Mutating a minibinder against an ArsR family regulator

The starting design is an 86-residue minibinder that rests two helices and a loop against its target, an ArsR family transcriptional regulator from Gammaproteobacteria. Every structure and outcome here is a model's prediction, and none comes from an experiment.

Target sequence: MKNAKQSRCVIGIKGQSPDPDFPVDIWFDSLKSVANVLSKENQQLLKVIAEQQPQSVTELATLTGRAVSNVSRTLKTLDGLGIVRLVSSDYANTKKIELEYQKFLVLV

Starting design: DEEFDDEDIEEEVEPEDEDALFQDIIRLNSYIRYLLRKYRRGELSEKGKRVLRRLRRRYRRRARKLARFLEELGVEYAYSEELFEQ

A model of the two together, with the target as the first chain:
Amino acid sequence: MKNAKQSRCVIGIKGQSPDPDFPVDIWFDSLKSVANVLSKENQQLLKVIAEQQPQSVTELATLTGRAVSNVSRTLKTLDGLGIVRLVSSDYANTKKIELEYQKFLVLV
Amino acid sequence: DEEFDDEDIEEEVEPEDEDALFQDIIRLNSYIRYLLRKYRRGELSEKGKRVLRRLRRRYRRRARKLARFLEELGVEYAYSEELFEQ
Repeated sequence: MKNAKQSRCVIGIKGQSPDPDFPVDIWFDSLKSVANVLSKENQQLLKVIAEQQPQSVTELATLTGRAVSNVSRTLKTLDGLGIVRLVSSDYANTKKIELEYQKFLVLV
Repeated sequence: DEEFDDEDIEEEVEPEDEDALFQDIIRLNSYIRYLLRKYRRGELSEKGKRVLRRLRRRYRRRARKLARFLEELGVEYAYSEELFEQ
């Protein structure tokens, strides 16, 4: 299991990765996609998750001053990529947010 | 010498975005590797050597632009340094 505090996500760009022997954690279609997903705003979101450990999407939205719908969409994107995990809570039908990566390395 | 023609090399046009920049770097890398192989075998003409020098300068400029983009994004990056460690 990866150490979330020290985990580094290795990003490759499909069709452009220079070294097939280097392990890649996440493949992106383009650098534009990387820039959209890892925008400054979204990197700040990840930092808040790591530092303040919000217990819900609503709490994260409050902590970041962003609309709940906006945060929810962003988290779904990050979950689909494996950057975070949205884990269903048995108690309240809410989703907990688990951080998989906080640091990223793009292979060029 | 008929190995290469300077006109075969695209005029220096700034890439439109970061993905075009990255693709240009990849194309330059491939062509530079080809020319370096010929150079090491003693098969590269003086014209070919001039082309090689020009492509290496262009590669450096493109690589610095990409590095700046990634640094401004706040994401670490890694290059294959074997191509240009000579």

On the binder's second helix, D19 hydrogen-bonds to the backbone of target L31 and K32, while F22 nestles among target I13, Q16, L31 and V108. The third helix reaches target A35, K40, Q43 and V108, and the following loop runs beside target residues 104 to 108. Each new design is made from the best so far, the incumbent, and compared with it. Residues are the binder's unless marked as the target's.

E18, on the second helix, only grazes target L31. If I introduce E18K, does predicted binding go down? Yes, it drops, and the starting design stays. The variant has no reliable pose. Reversing a charge near target K32 may be unfavorable, but the faint original contact explains little.

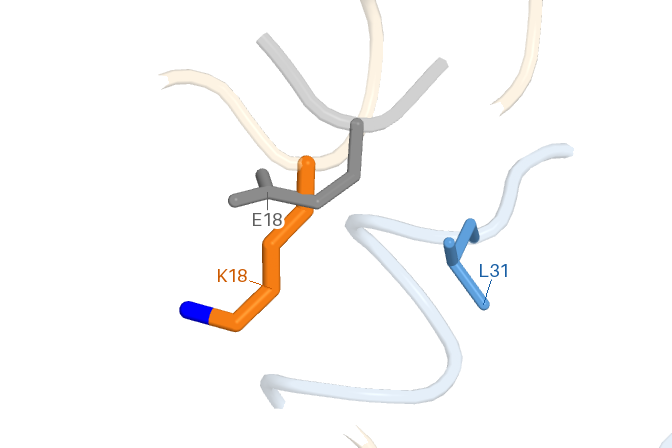
E18K beside target L31, with the old side chain gray, the new one orange and the target blue. The close-ups each come from a single predicted structure, whose polar contacts are dashed; some don't hold up in repeat predictions, and the text doesn't count them.

D19 lies against target S30 and L31 as well as making its hydrogen bonds. Rank D19S against the incumbent: which is predicted to bind more strongly? The incumbent, by a wide margin. The variant cannot be placed with confidence. Aspartate suits the exposed backbone NH groups at the start of a target helix, and serine, shorter and uncharged, probably cannot replace it.

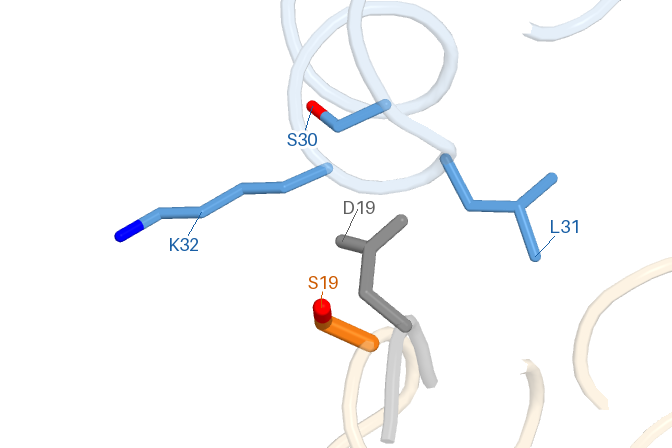
D19S with target S30, L31 and K32.

I9 and E11, on the first helix, make no lasting target contact. Does I9F with E11F give the target a stronger predicted partner? No, a weaker one. Neither phenylalanine settles against the target, and V75 loses its contact with target V106. The effect seems indirect and cannot be assigned to either mutation.

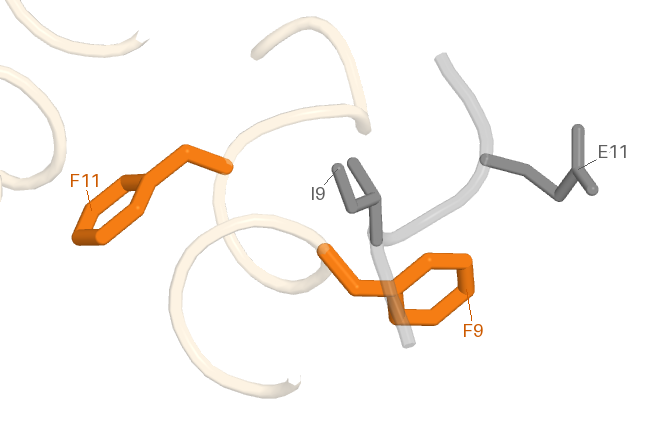
I9F and E11F, with no target residue near enough to show.

L70, on the third helix, brushes target L31 and V108. Does L70V lower the computed binding? Yes, sharply, and no dependable pose remains. Such light contacts hardly explain so large a loss. Leucine may support the packing behind the interface in a way that the shorter, beta-branched valine cannot.

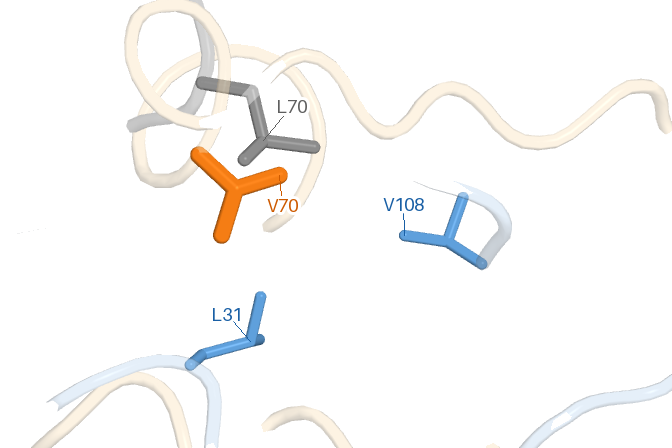
L70V with target L31 and V108.

L73 rests on target A35 and hydrogen-bonds through its backbone to target Q43, while V75 meets target L38, F104 and V106. Which should bind more strongly, the incumbent or a design with L73K and V75T? The incumbent is predicted to be far stronger. The variant's placement is uncertain. A charge and a hydroxyl probably suit this largely nonpolar patch poorly, though their effects cannot be separated.

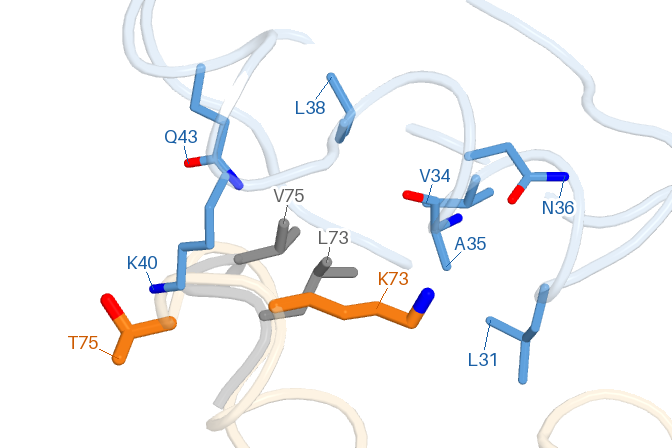
L73K and V75T with target residues including A35, L38, K40 and Q43.

F22 sits among target I13, Q16, L31 and V108, and L70 lightly touches the last two. Does F22L with L70W make a stronger partner? No, the model predicts a weaker one, with no clear pose. Leucine may underfill the phenylalanine's site, tryptophan may crowd its neighbors, or both.

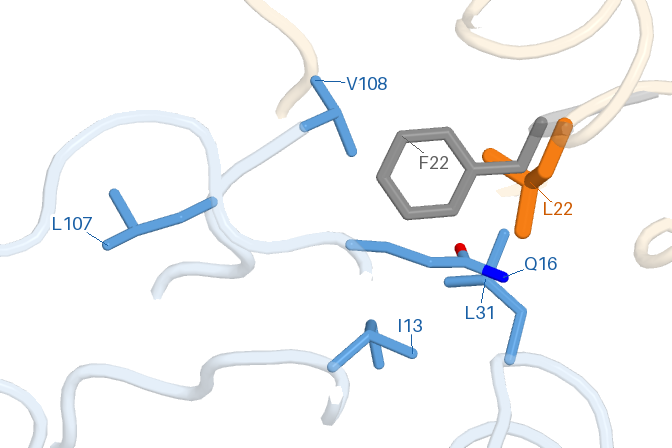
F22L with target I13, Q16, L31, L107 and V108.

Return to L73, with its side chain on target A35 and its backbone bonded to target Q43. If I introduce L73N alone, does predicted binding fall? Yes, it falls, and the pose is unresolved. Asparagine could still make the backbone bond, so the likelier problem is a polar amide beside the target's alanine.

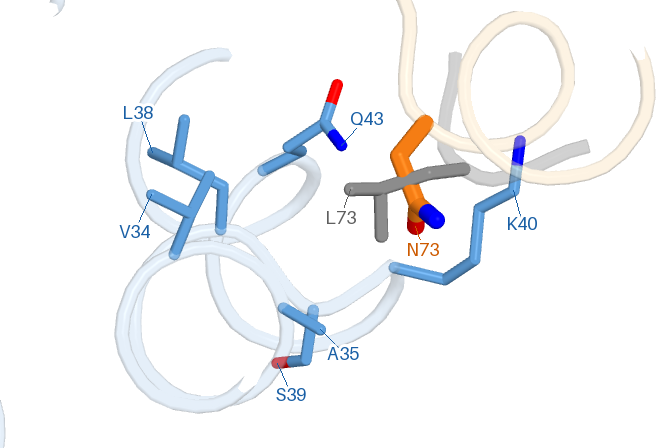
L73N with target residues including V34, A35, L38 and Q43.

In the loop, E76 leans on target L105 and pairs its backbone with those of target F104 and V106. How does E76N rank against the incumbent? The incumbent's predicted binding is much stronger. The variant yields no trustworthy pose. Asparagine is less suited to strand-like pairing and lacks a negative charge to attract nearby target R8, and either difference could contribute.

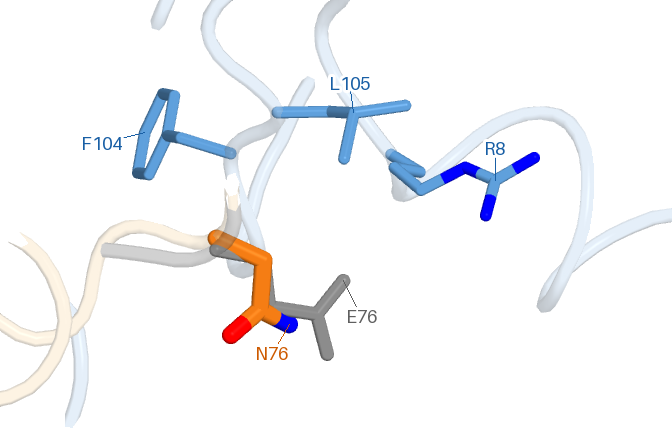
E76N with target R8, F104 and L105.

V75 touches the nonpolar side chains of target L38, F104 and V106. Does V75L offer the target a stronger partner? Yes, it is predicted to, and this design becomes the incumbent. L75 contacts target L38 and V106 but no longer target F104, while A78 gains a contact with the target's own F22. Leucine's longer reach may seat the loop better while keeping the patch hydrophobic.

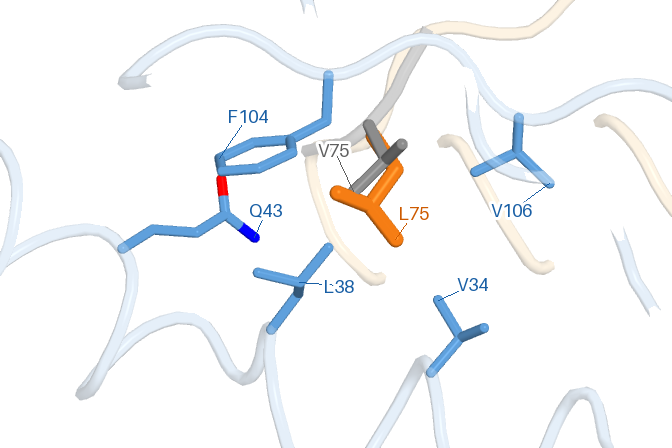
V75L with target V34, L38, Q43, F104 and V106.

L66, on the third helix, presses against target V108. If I add L66V, does modelled binding go down? No, it goes up, and the mutation joins V75L in the incumbent. V66 touches both target L31 and V108. D17 gains a salt bridge to target K32, and D19 shifts its packing from target L31 to K32. The smaller side chain may let the helices settle more snugly.

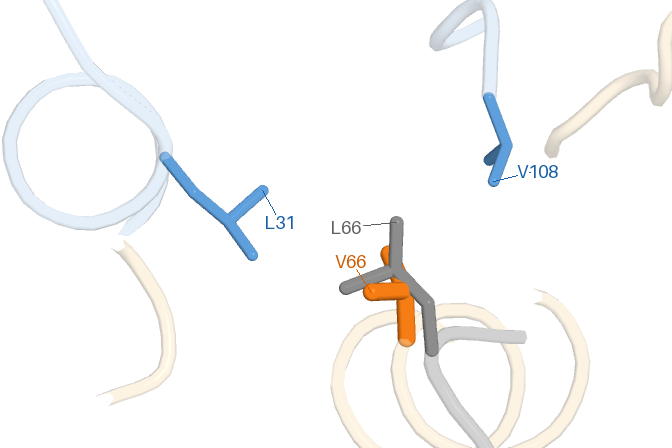
L66V with target L31 and V108.

Y79 lies on target V108, whereas F84 has no persistent target contact. Between the incumbent and a design with Y79L and F84M, which binds more strongly? The variant appears stronger in the prediction, so both mutations are carried forward. L79 still meets target V108, and M84 stays off the interface. Y77 picks up a contact with target V106 as L75 loses one, and Y59 gives up a hydrogen bond to the backbone of target V108. The loop may fit better overall, but neither mutation can take sole credit.

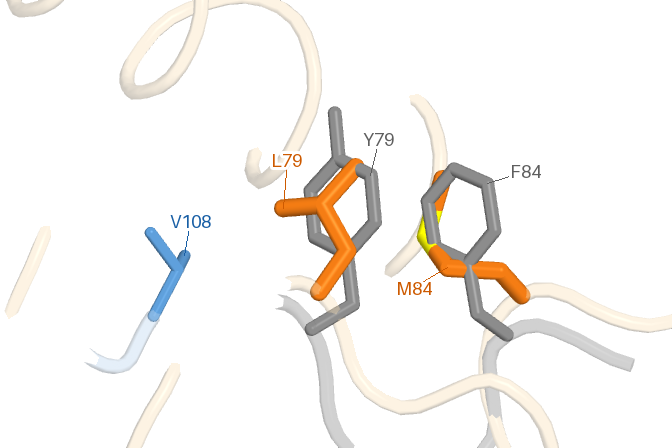
Y79L and F84M with target V108.

F69 covers target L31 and A35, and L73 still touches target A35 and bonds to target Q43. Would F69Y with L73A give a stronger partner? No, an about equivalent one by prediction, so the incumbent stays. Y69 keeps the ring's contacts, A73 keeps the backbone bond but leaves target A35, and L70 gains contact with target L31. Unless tyrosine is compensating, position 73 seems to tolerate lost bulk better than added polarity.

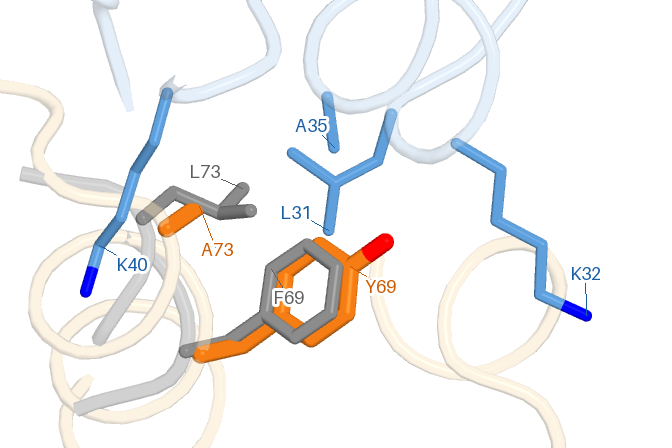
F69Y and L73A with target L31, K32, A35 and K40.

F22 occupies its site among target I13, Q16, L31 and V108, and the backbone of E72 bonds to target K40. If I introduce F22Y and E72Q, does computed binding drop? Yes, it drops. Y22 keeps the packing and adds hydrogen bonds to target Q16 and the backbone of target L107. Q72 retains the backbone bond, and L75 regains target V106. However, I26 loses target Q16, and D17 loses its packing and salt bridge with target K32. Burying the hydroxyl may cost more than its bonds repay, or removing a negative charge near target K40 may hurt.

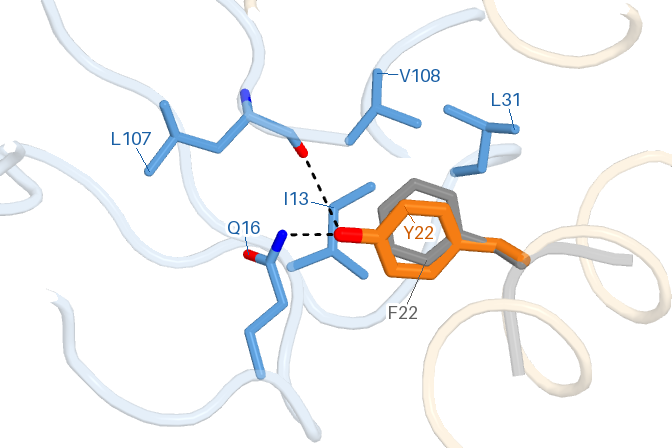
F22Y with target I13, Q16, L31, L107 and V108.

V13 lies in a loop and has no regular contact with the target. Rank V13E against the incumbent: which is expected to bind more strongly? Neither; they look equivalent, and the incumbent is kept. E13 also finds no steady partner, and D17 stops packing against target K32. Position 13 probably lies too far from the interface to matter much.

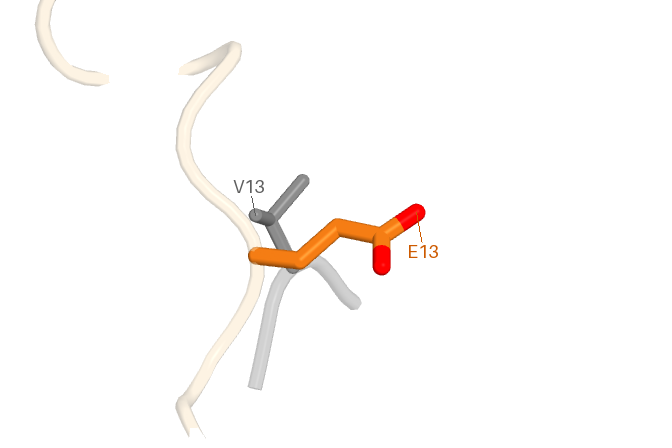
V13E, with no target residue near enough to show.

D17 lies against target K32 and forms a salt bridge with it, while F69 covers target L31 and A35. Does D17E with F69V make a stronger partner? No, predicted binding is about the same, and neither mutation is kept. Both new residues lack steady target contacts. The lost interactions may contribute little, though the contacts alone do not explain why.

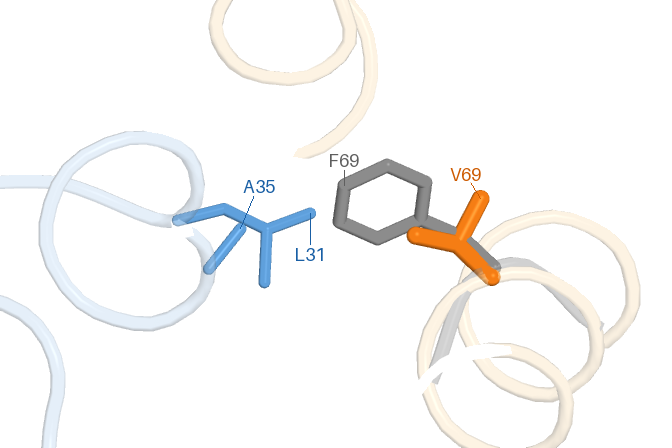
F69V with target L31 and A35.

A63, on the third helix, just reaches target V108. If I introduce A63W, does predicted binding go down? Yes, steeply. W63 presses on target V108 and L75 regains target V106, but L79 loses its hold on target V108. The large indole probably crowds the end of the target chain and displaces the binder's loop.

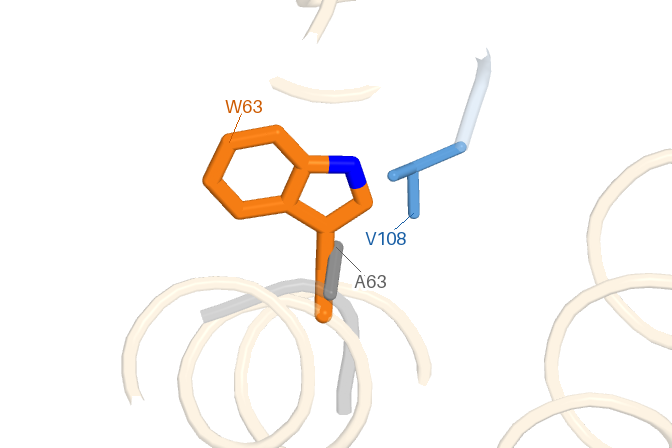
A63W with target V108.

The best design overall carries L66V, V75L, Y79L and F84M. It is predicted to bind far better than the starting design, and its interface is modelled with confidence.

Final design: DEEFDDEDIEEEVEPEDEDALFQDIIRLNSYIRYLLRKYRRGELSEKGKRVLRRLRRRYRRRARKVARFLEELGLEYALSEELMEQ

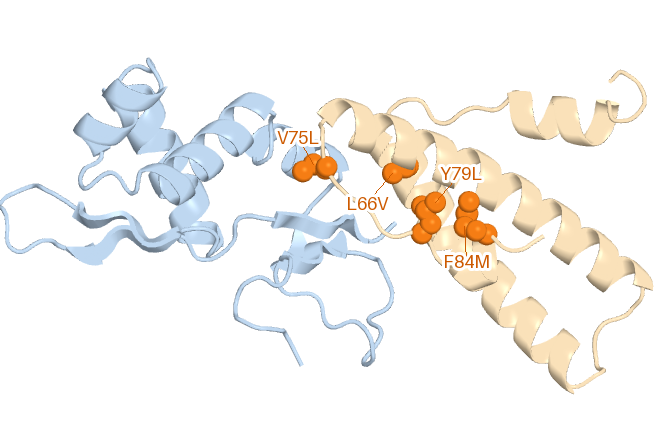
The whole final complex, with the target pale blue, the binder pale orange and the side chains that differ from the start as orange spheres.

The predictions favor a binder that pairs a loop with the target's last strand and surrounds target L31 and V108 with well-fitted nonpolar side chains. In that loop, E76 and A78 supply backbone hydrogen bonds, and glutamate at 76, which forms a salt bridge with target R8 in the final design, is much preferred to asparagine. Leucine is favored over valine at 75, against target L38. Leucine also serves at 79, although its gain is seen only together with M84.

On the helices, the predictions favor aspartate at 19 for the backbone of target L31 and K32, compact valine at 66, leucine at 70 and a small residue at 63. Phenylalanine looks best at 22, though its alternatives appear only in paired mutations. Position 73 seems to prefer a nonpolar side chain, while 13, 17 and 69 appear more forgiving. The changes to avoid are lysine at 18, serine at 19, great bulk at 63, valine at 70, polar groups on the patch around target A35 and L38, and the pair of phenylalanines at 9 and 11.